Editing a minibinder against the TonB C-terminal domain

The target is the C-terminal domain of TonB from the Gram-negative bacterium Algoriphagus: MTSCSNSGSSGSEEVFLLNQLDKQPEFEGGYEQFILYISEEVKKAPEGTFDGIEDKVFIDFIIDKEGSVSHVSLKNPLPSGAAKELKSILEKCPAWAPGQMNGKPVASFQTLPIKF

The starting design is a minibinder of 66 residues: SKLTIEEIYKLLSDHREVDWLKQQLNVLIERIENAKTEEERKRAERQMEGFIEQVEKIFKALEKQQ

The predicted pose of the binder on its target:
């Protein structure tokens, strides 16, 4: 289990792993459109924010029952300005179709590698 | 085209950032092998199919960024 796993269930929303879902979450138009959203938002960041980042960056995040992205965790080190901008971009993305279990929407962990 | 379980395993093994996905794949393999009813097995197989498709989408998107 990742450090973001919460299998104990409590007063907070339970979050499911990819292997527990009956249906995976979907961004309208697929991951390609999600990447395009990120790319366009990266272009809007202050000039130079993402300069010099040559390797892919893995991003873990939660998609909640309403399809909103939260709990963004960068798995590779980035300069703090780039990290702040990237987290903001992801947290503001359009809502996804959430993952499902037993025909009901659930919160789930997700991951994405990107390049700049 | 769809990747085999073996190909997905290799793909996940090449990226330590997603070791948690590799562990989830191992759990799914066990879930299918240890299913006690046909209903449990069929559900686990559907979960495996969805898992593979999701991993494929994630890494295919990365390939297109190159």
């Amino acid at each position: 289990m990742t450090s973001c796993s919460n299998s104990g269930s409590s007063g907070s929303e339970e979050v499911f792993l990819l292997n527990q879902l009956d249906k995976q979450p979907e961004f309208e138009g697929g991951y390609e459109q999600f990447i395009l959203y990120i790319s366009e938002e990266v272009k809007k960041a202050p000039e130079g924010t993402f300069d010099g980042i040559e390797d892919k960056v893995f991003i873990d995040f939660i998609i909640d029952k309403e399809g909103s992205v939260s709990h963004v965790s960068l798995k590779n080190p980035l300069p703090s300005g780039a990290a702040k901008e990237l987290k903001s971009i992801l947290e503001k993305c359009p809502a996804w179709a959430p993952g499902q279990m037993n025909g009901k929407p659930v919160a789930s962990f997700q991951t994405l590698p990107i390049k700049f | 085209s769809k990747l085999t379980i073996e190909e997905i395993y290799k793909l996940l093994s090449d990226h330590r950032e997603v070791d948690w996905l590799k562990q989830q794949l191992n759990v799914l393999i066990e879930r299918i092998e240890n299913a006690k009813t046909e209903e449990e097995r069929k559900r686990a197989e559907r979960q495996m199919e969805g898992f593979i498709e999701q991993v494929e989408k994630i890494f295919k998107a990365l390939e297109k960024q190159q």

The site includes a strand surface, with target F58 and F109 to I114, flanked by loops bearing target K56, K75 and N76. It also takes in a largely polar stretch from target L17 to Q24, and a helix carrying target Y31, E32 and I35. The binder meets it mainly with helices 2 and 3 and the loop before helix 2.

All structures and effects on binding here are computed estimates, not measurements. Each mutant is built on, and compared with, the best design so far, called the incumbent. Residues belong to the binder unless labelled as the target's.

1. G50K and K57R alter helix 3, where G50 only grazes target Q24 and K57 grazes target Y31. With both in place, predicted binding falls sharply. K50 brushes target D22 and Q24, and R57 brushes target Q24 and Y31. These faint contacts do not explain the drop, and the starting design remains the incumbent.

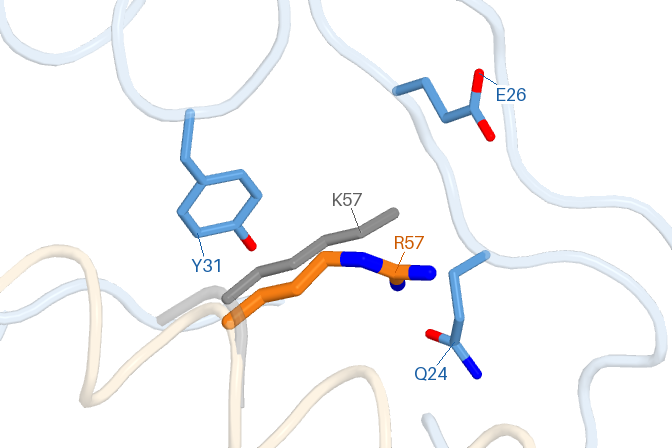
K57R near target Q24, E26 and Y31, with the old side chain gray, the new one orange and target residues blue. These views use one predicted model apiece and draw its polar contacts as dashes; the description keeps to bonds found in a majority of the models.

2. The edits L28S and L62F replace leucines resting against target N19 and against target K56, P113 and K115, respectively. The predicted outcome for binding is an improvement. S28, in helix 2, only skims target N19, while F62, in helix 3, keeps the old partners and adds target I114. The ring may cover this nonpolar patch more fully, though either edit could be responsible. Both are carried forward.

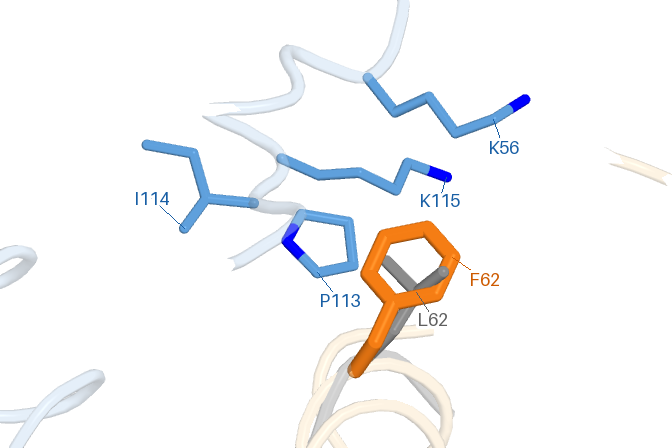
L62F with target K56, P113, I114 and K115.

3. L21F and Q47M change a helix 2 leucine touching target L18 and a helix 3 glutamine hydrogen-bonded to target D22 and the target Q20 backbone. For predicted binding, the pair is very harmful. F21 meets target T111, and M47 lies against target Q20 and L21 without those bonds. Lost polar pairing or crowding by the ring could be the cause.

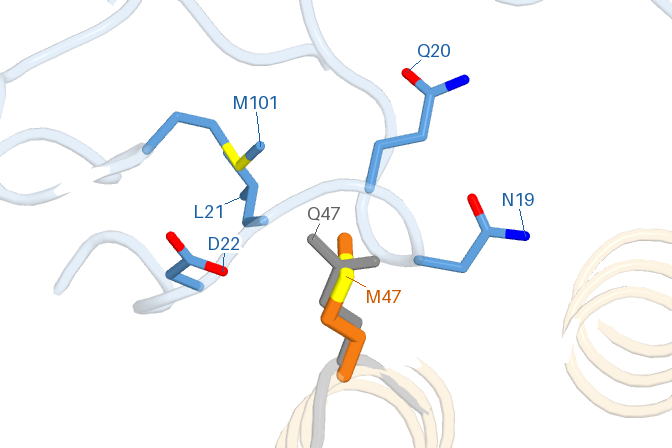
Q47M with target Q20, L21 and D22.

4. The binder is altered by E17R, R43I and Q47M. Loop residue E17 touches target F58 and K75 and hydrogen-bonds to target N76. In helix 3, R43 forms a salt bridge with target D22 and bonds to target N102, while Q47 bonds to target Q20 and D22. The modelled grip is greatly loosened. No reliable placement emerges, perhaps because so much polar pairing is removed at once.

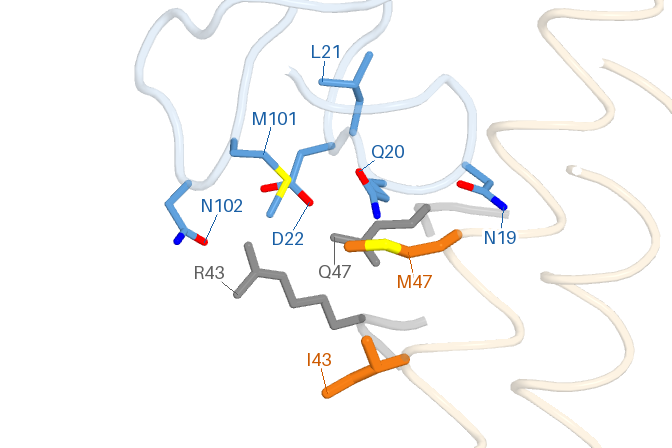
Q47M and R43I with target Q20, D22 and N102.

5. E17P changes that same loop glutamate, and F51M replaces a helix 3 ring lying on target L18 and N19. In the prediction, this seems to hurt binding badly. M51 keeps the ring's partners, but P17 retains only target F58. Proline stiffens a loop and cannot supply the bond to target N76, which may contribute.

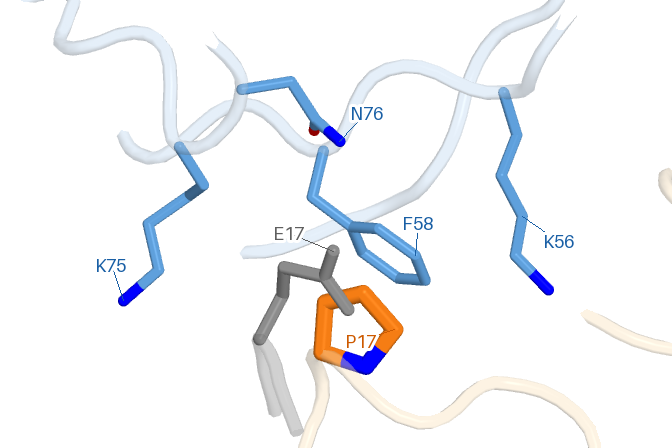
E17P with target K56, F58, K75 and N76.

6. E53R, Q54N and I58M all lie in helix 3. E53 has no lasting contact, and I58 touches target Y31 and P113. Q54 touches target L18 and Q24 and bonds to target Y31, Q110 and the P25 backbone. For this mutant, predicted binding is higher. R53 stays unengaged, N54 bonds to target Q24 and Y31, and M58 adds target T111 and L112. Flexible methionine plausibly fits better between the target's helix and strand, but its share cannot be separated. This mutant becomes the incumbent.

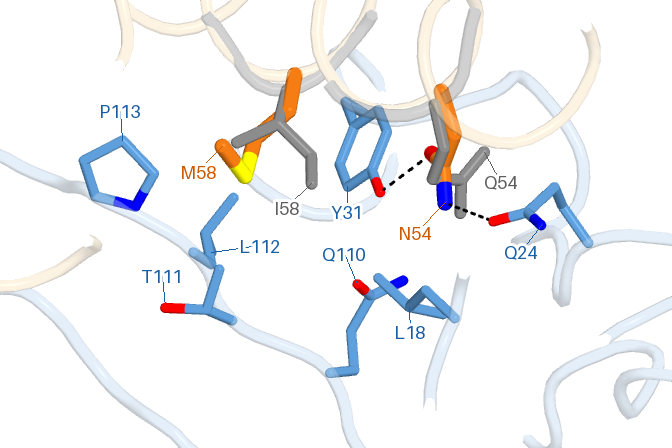
Q54N and I58M with target Q24, Y31, T111, L112 and P113.

7. R31Y replaces a helix 2 arginine bonded to the target N19 backbone, and Q66N shortens the last residue, which grazes target K115. With these in place, predicted binding stays about level. Y31 has no stable partner and N66 remains marginal, suggesting that the arginine's bond is dispensable. The incumbent is kept.

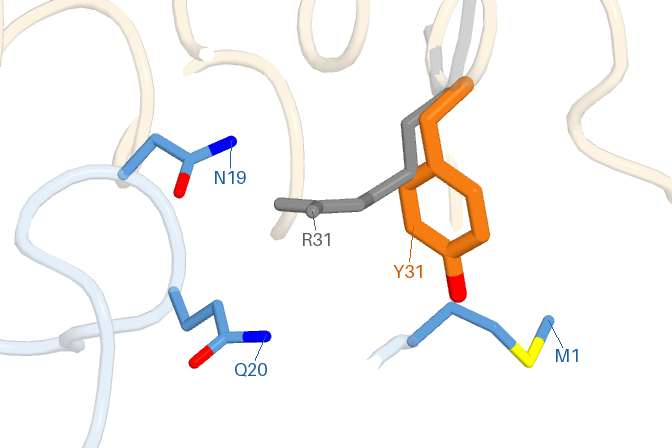
R31Y with target N19 and Q20.

8. F51L and M58H change the ring on target L18 and N19 and the methionine spanning target Y31 and T111 to P113. The predicted outcome for binding is a steep decline. The binder's position is too uncertain to read contacts. Polar histidine may suit the methionine's greasy niche poorly, and leucine offers less surface than phenylalanine.

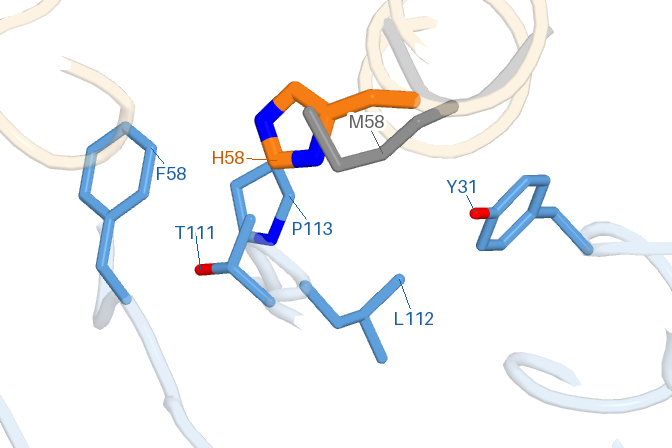
M58H, overlaid on the incumbent's pose, with target Y31, T111, L112 and P113.

9. E17P returns with K57I. E17 meets target F58, K75 and N76, and K57 now rests on target Y31. For computed binding, the edits are very harmful. P17 again keeps only target F58, and I57 hardly reaches target Y31. The repeated loss casts suspicion on proline without isolating it.

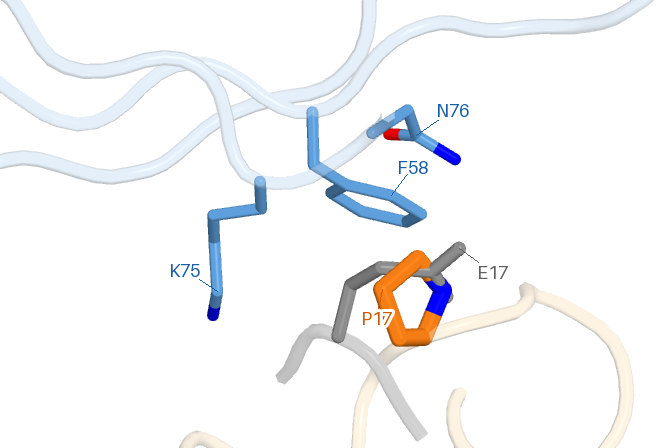
E17P with target F58, K75 and N76.

10. The binder is altered by Q24I, F51V and N54Y. Q24, in helix 2, bonds to the backbone of target L18 and N19, F51 covers those same residues, and N54 bonds to target Q24 and Y31. The predicted grip is much weaker, and no dependable pose is found. Isoleucine cannot make glutamine's side-chain bonds, and the size changes at 51 and 54 may also spoil the fit.

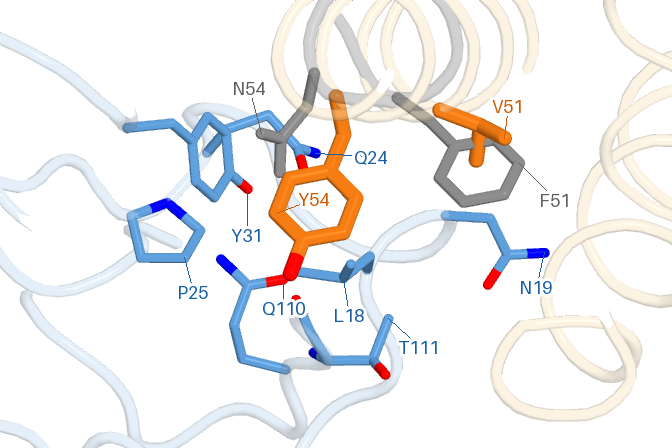
N54Y and F51V, overlaid on the incumbent's pose, with target L18, N19, Q24 and Y31.

11. L21A, R43K and F59Y change residues that contact, in turn, target T111, target D22 and N102, and target F58. They seem to hurt modelled binding severely. K43 preserves the salt bridge and hydrogen bond, but A21 loses touch, Y59 in helix 3 shifts to target P113, and H15 leaves target K56 and F58. Disturbed packing on the strands looks the likelier cause.

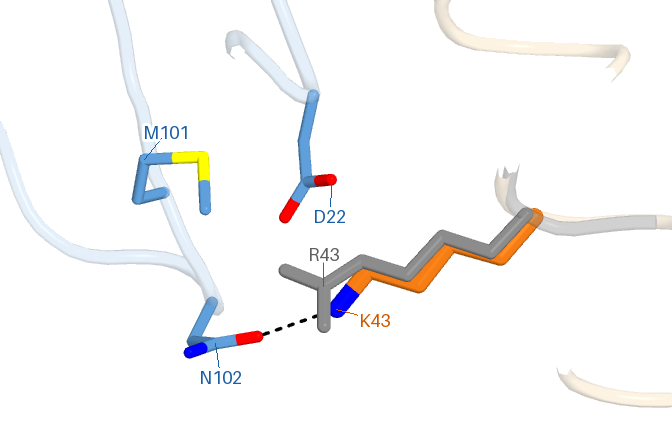
R43K with target D22, M101 and N102.

12. H15K replaces a loop histidine lying on target K56 and F58, and A61L enlarges a helix 3 alanine facing target Y31 and E32. For this pair, predicted binding is far lower. L61 keeps those neighbours, but K15 disengages, V18 leaves target F58, and E17 trades target K75 and N76 for a salt bridge with target K56. Repulsion between K15 and target K56 might drive this rearrangement.

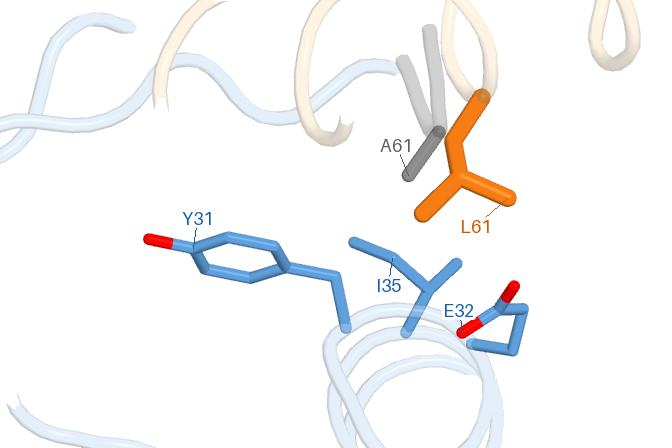
A61L with target Y31, E32 and I35.

13. E17A, R31S and Q66M replace the glutamate bonded to target N76, the arginine bonded to target N19 and the glutamine grazing target K115. With these in place, predicted binding falls steeply. A17 touches only target F58, while S31 and M66 find no steady partner. Since positions 31 and 66 tolerate other edits in mutant 7, E17A is the main suspect.

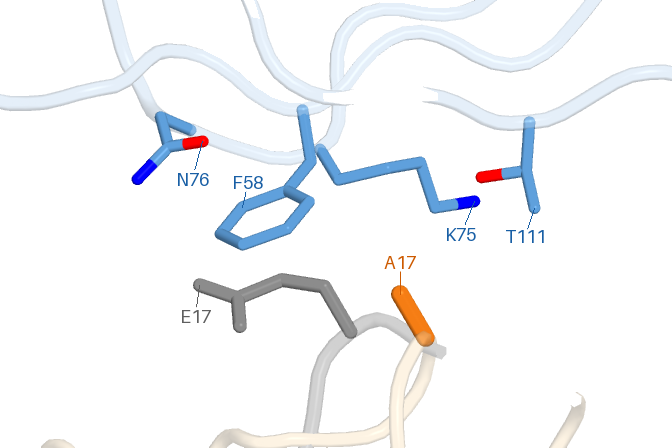
E17A with target F58, K75 and N76.

14. F51L and A61L come together, changing the ring on target L18 and N19 and the alanine by target Y31 and E32. The computed outcome for binding is a decline. Both leucines keep those partners, but S28 loses a hydrogen bond to target N19 and N54 its packing against target Y31. The new shapes may nudge neighbours out of place.

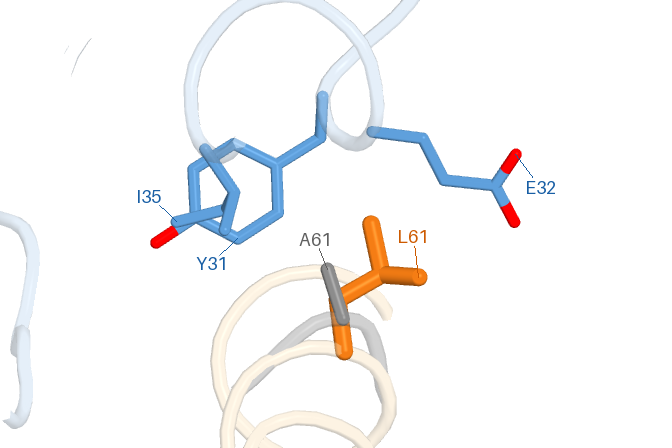
A61L beside target Y31, E32 and I35.

15. A61L, facing target Y31 and E32, is paired with Q65W. Q65, in the tail, touches target I35 and I114 and bonds to the target K115 backbone. For expected binding, the pair is very harmful. L61 retains only target Y31, and W65 only target I35. Added bulk and the lost backbone bond are both plausible causes.

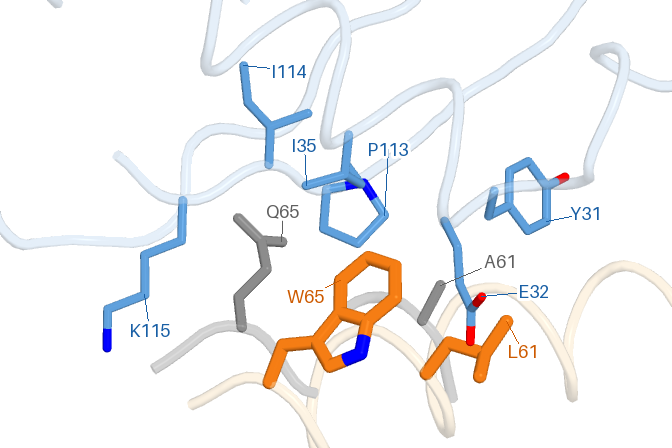
Q65W and A61L with target Y31, E32, I35, I114 and K115.

16. The binder is altered by E17R, R43H and K64R. E17 sits by target F58, K75 and N76, while R43 and K64, in helix 3, form salt bridges with target D22 and E32, respectively. The modelled grip loosens greatly. R64 keeps its bridge, and H43 has only a hydrogen bond to target D22. R17 pairs with target D60 and T111, while H15 and V18 leave target F58. The new salt bridge may come at the cost of the loop's fit.

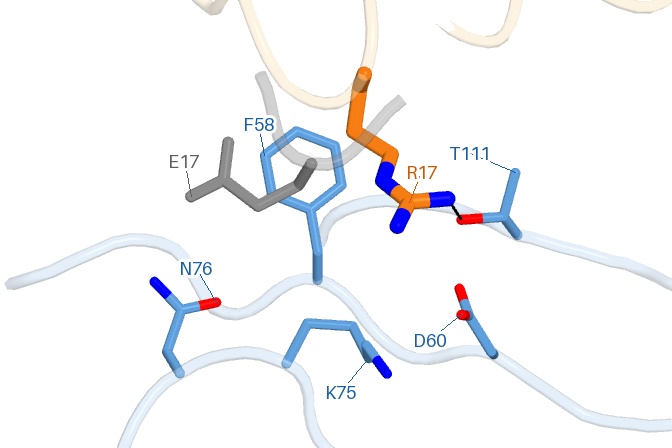
E17R with target F58, D60, K75, N76 and T111.

17. H15L and Q24K replace the histidine on target K56 and F58 and the glutamine bonded to the backbone of target L18 and N19. They seem to hurt predicted binding badly. L15 disengages, and its loop neighbours lose contacts. K24 still touches target N19 but bonds only through its own backbone, probably because lysine cannot both donate and accept hydrogen bonds as an amide does.

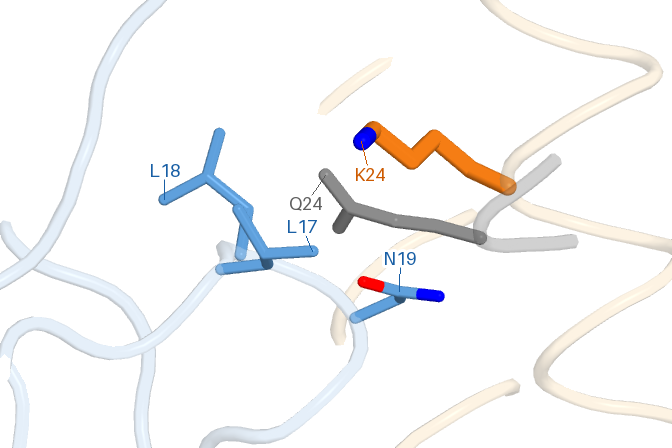
Q24K with target L17, L18 and N19.

The best design is mutant 6, which carries L28S, E53R, Q54N, I58M and L62F. Its interface is confidently modelled, and it is predicted to bind far better than the start. Its sequence is: SKLTIEEIYKLLSDHREVDWLKQQLNVSIERIENAKTEEERKRAERQMEGFIRNVEKMFKAFEKQQ

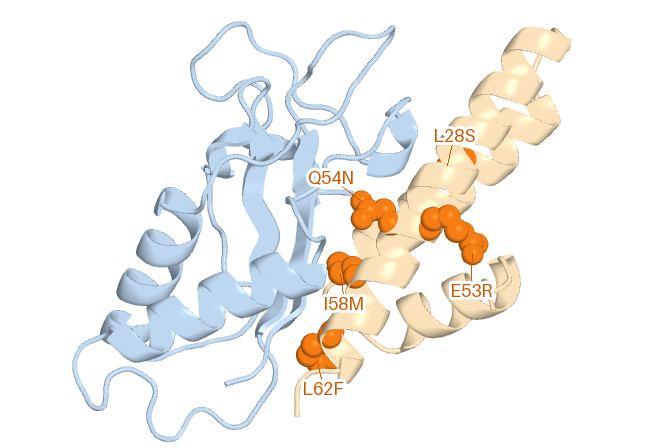
The final complex, with the target pale blue, the binder pale orange and side chains that differ from the start as orange spheres.

Every mutant combines edits, so preferences at single positions are inferences. The predictions favor broad nonpolar cover of target T111 to I114, supplied by L21, flexible M58 and aromatic F62, with W20 alongside. They also favor an intact loop of H15, E17 and V18 around target F58, with the glutamate reaching target K75 and N76.

Along the target's polar stretch, the favored design uses amides at 24, 47 and 54 for hydrogen bonds, a positive charge at 43 for target D22, and phenylalanine at 51 over target L18 and N19. It keeps position 61 small and a glutamine at 65 for the target backbone, while 31 and 66 appear more tolerant. The predictions argue against replacing H15 or E17, trading hydrogen-bonding side chains at 24, 43 or 47 for greasy ones, shrinking F51, or adding bulk at 50, 61 or 65.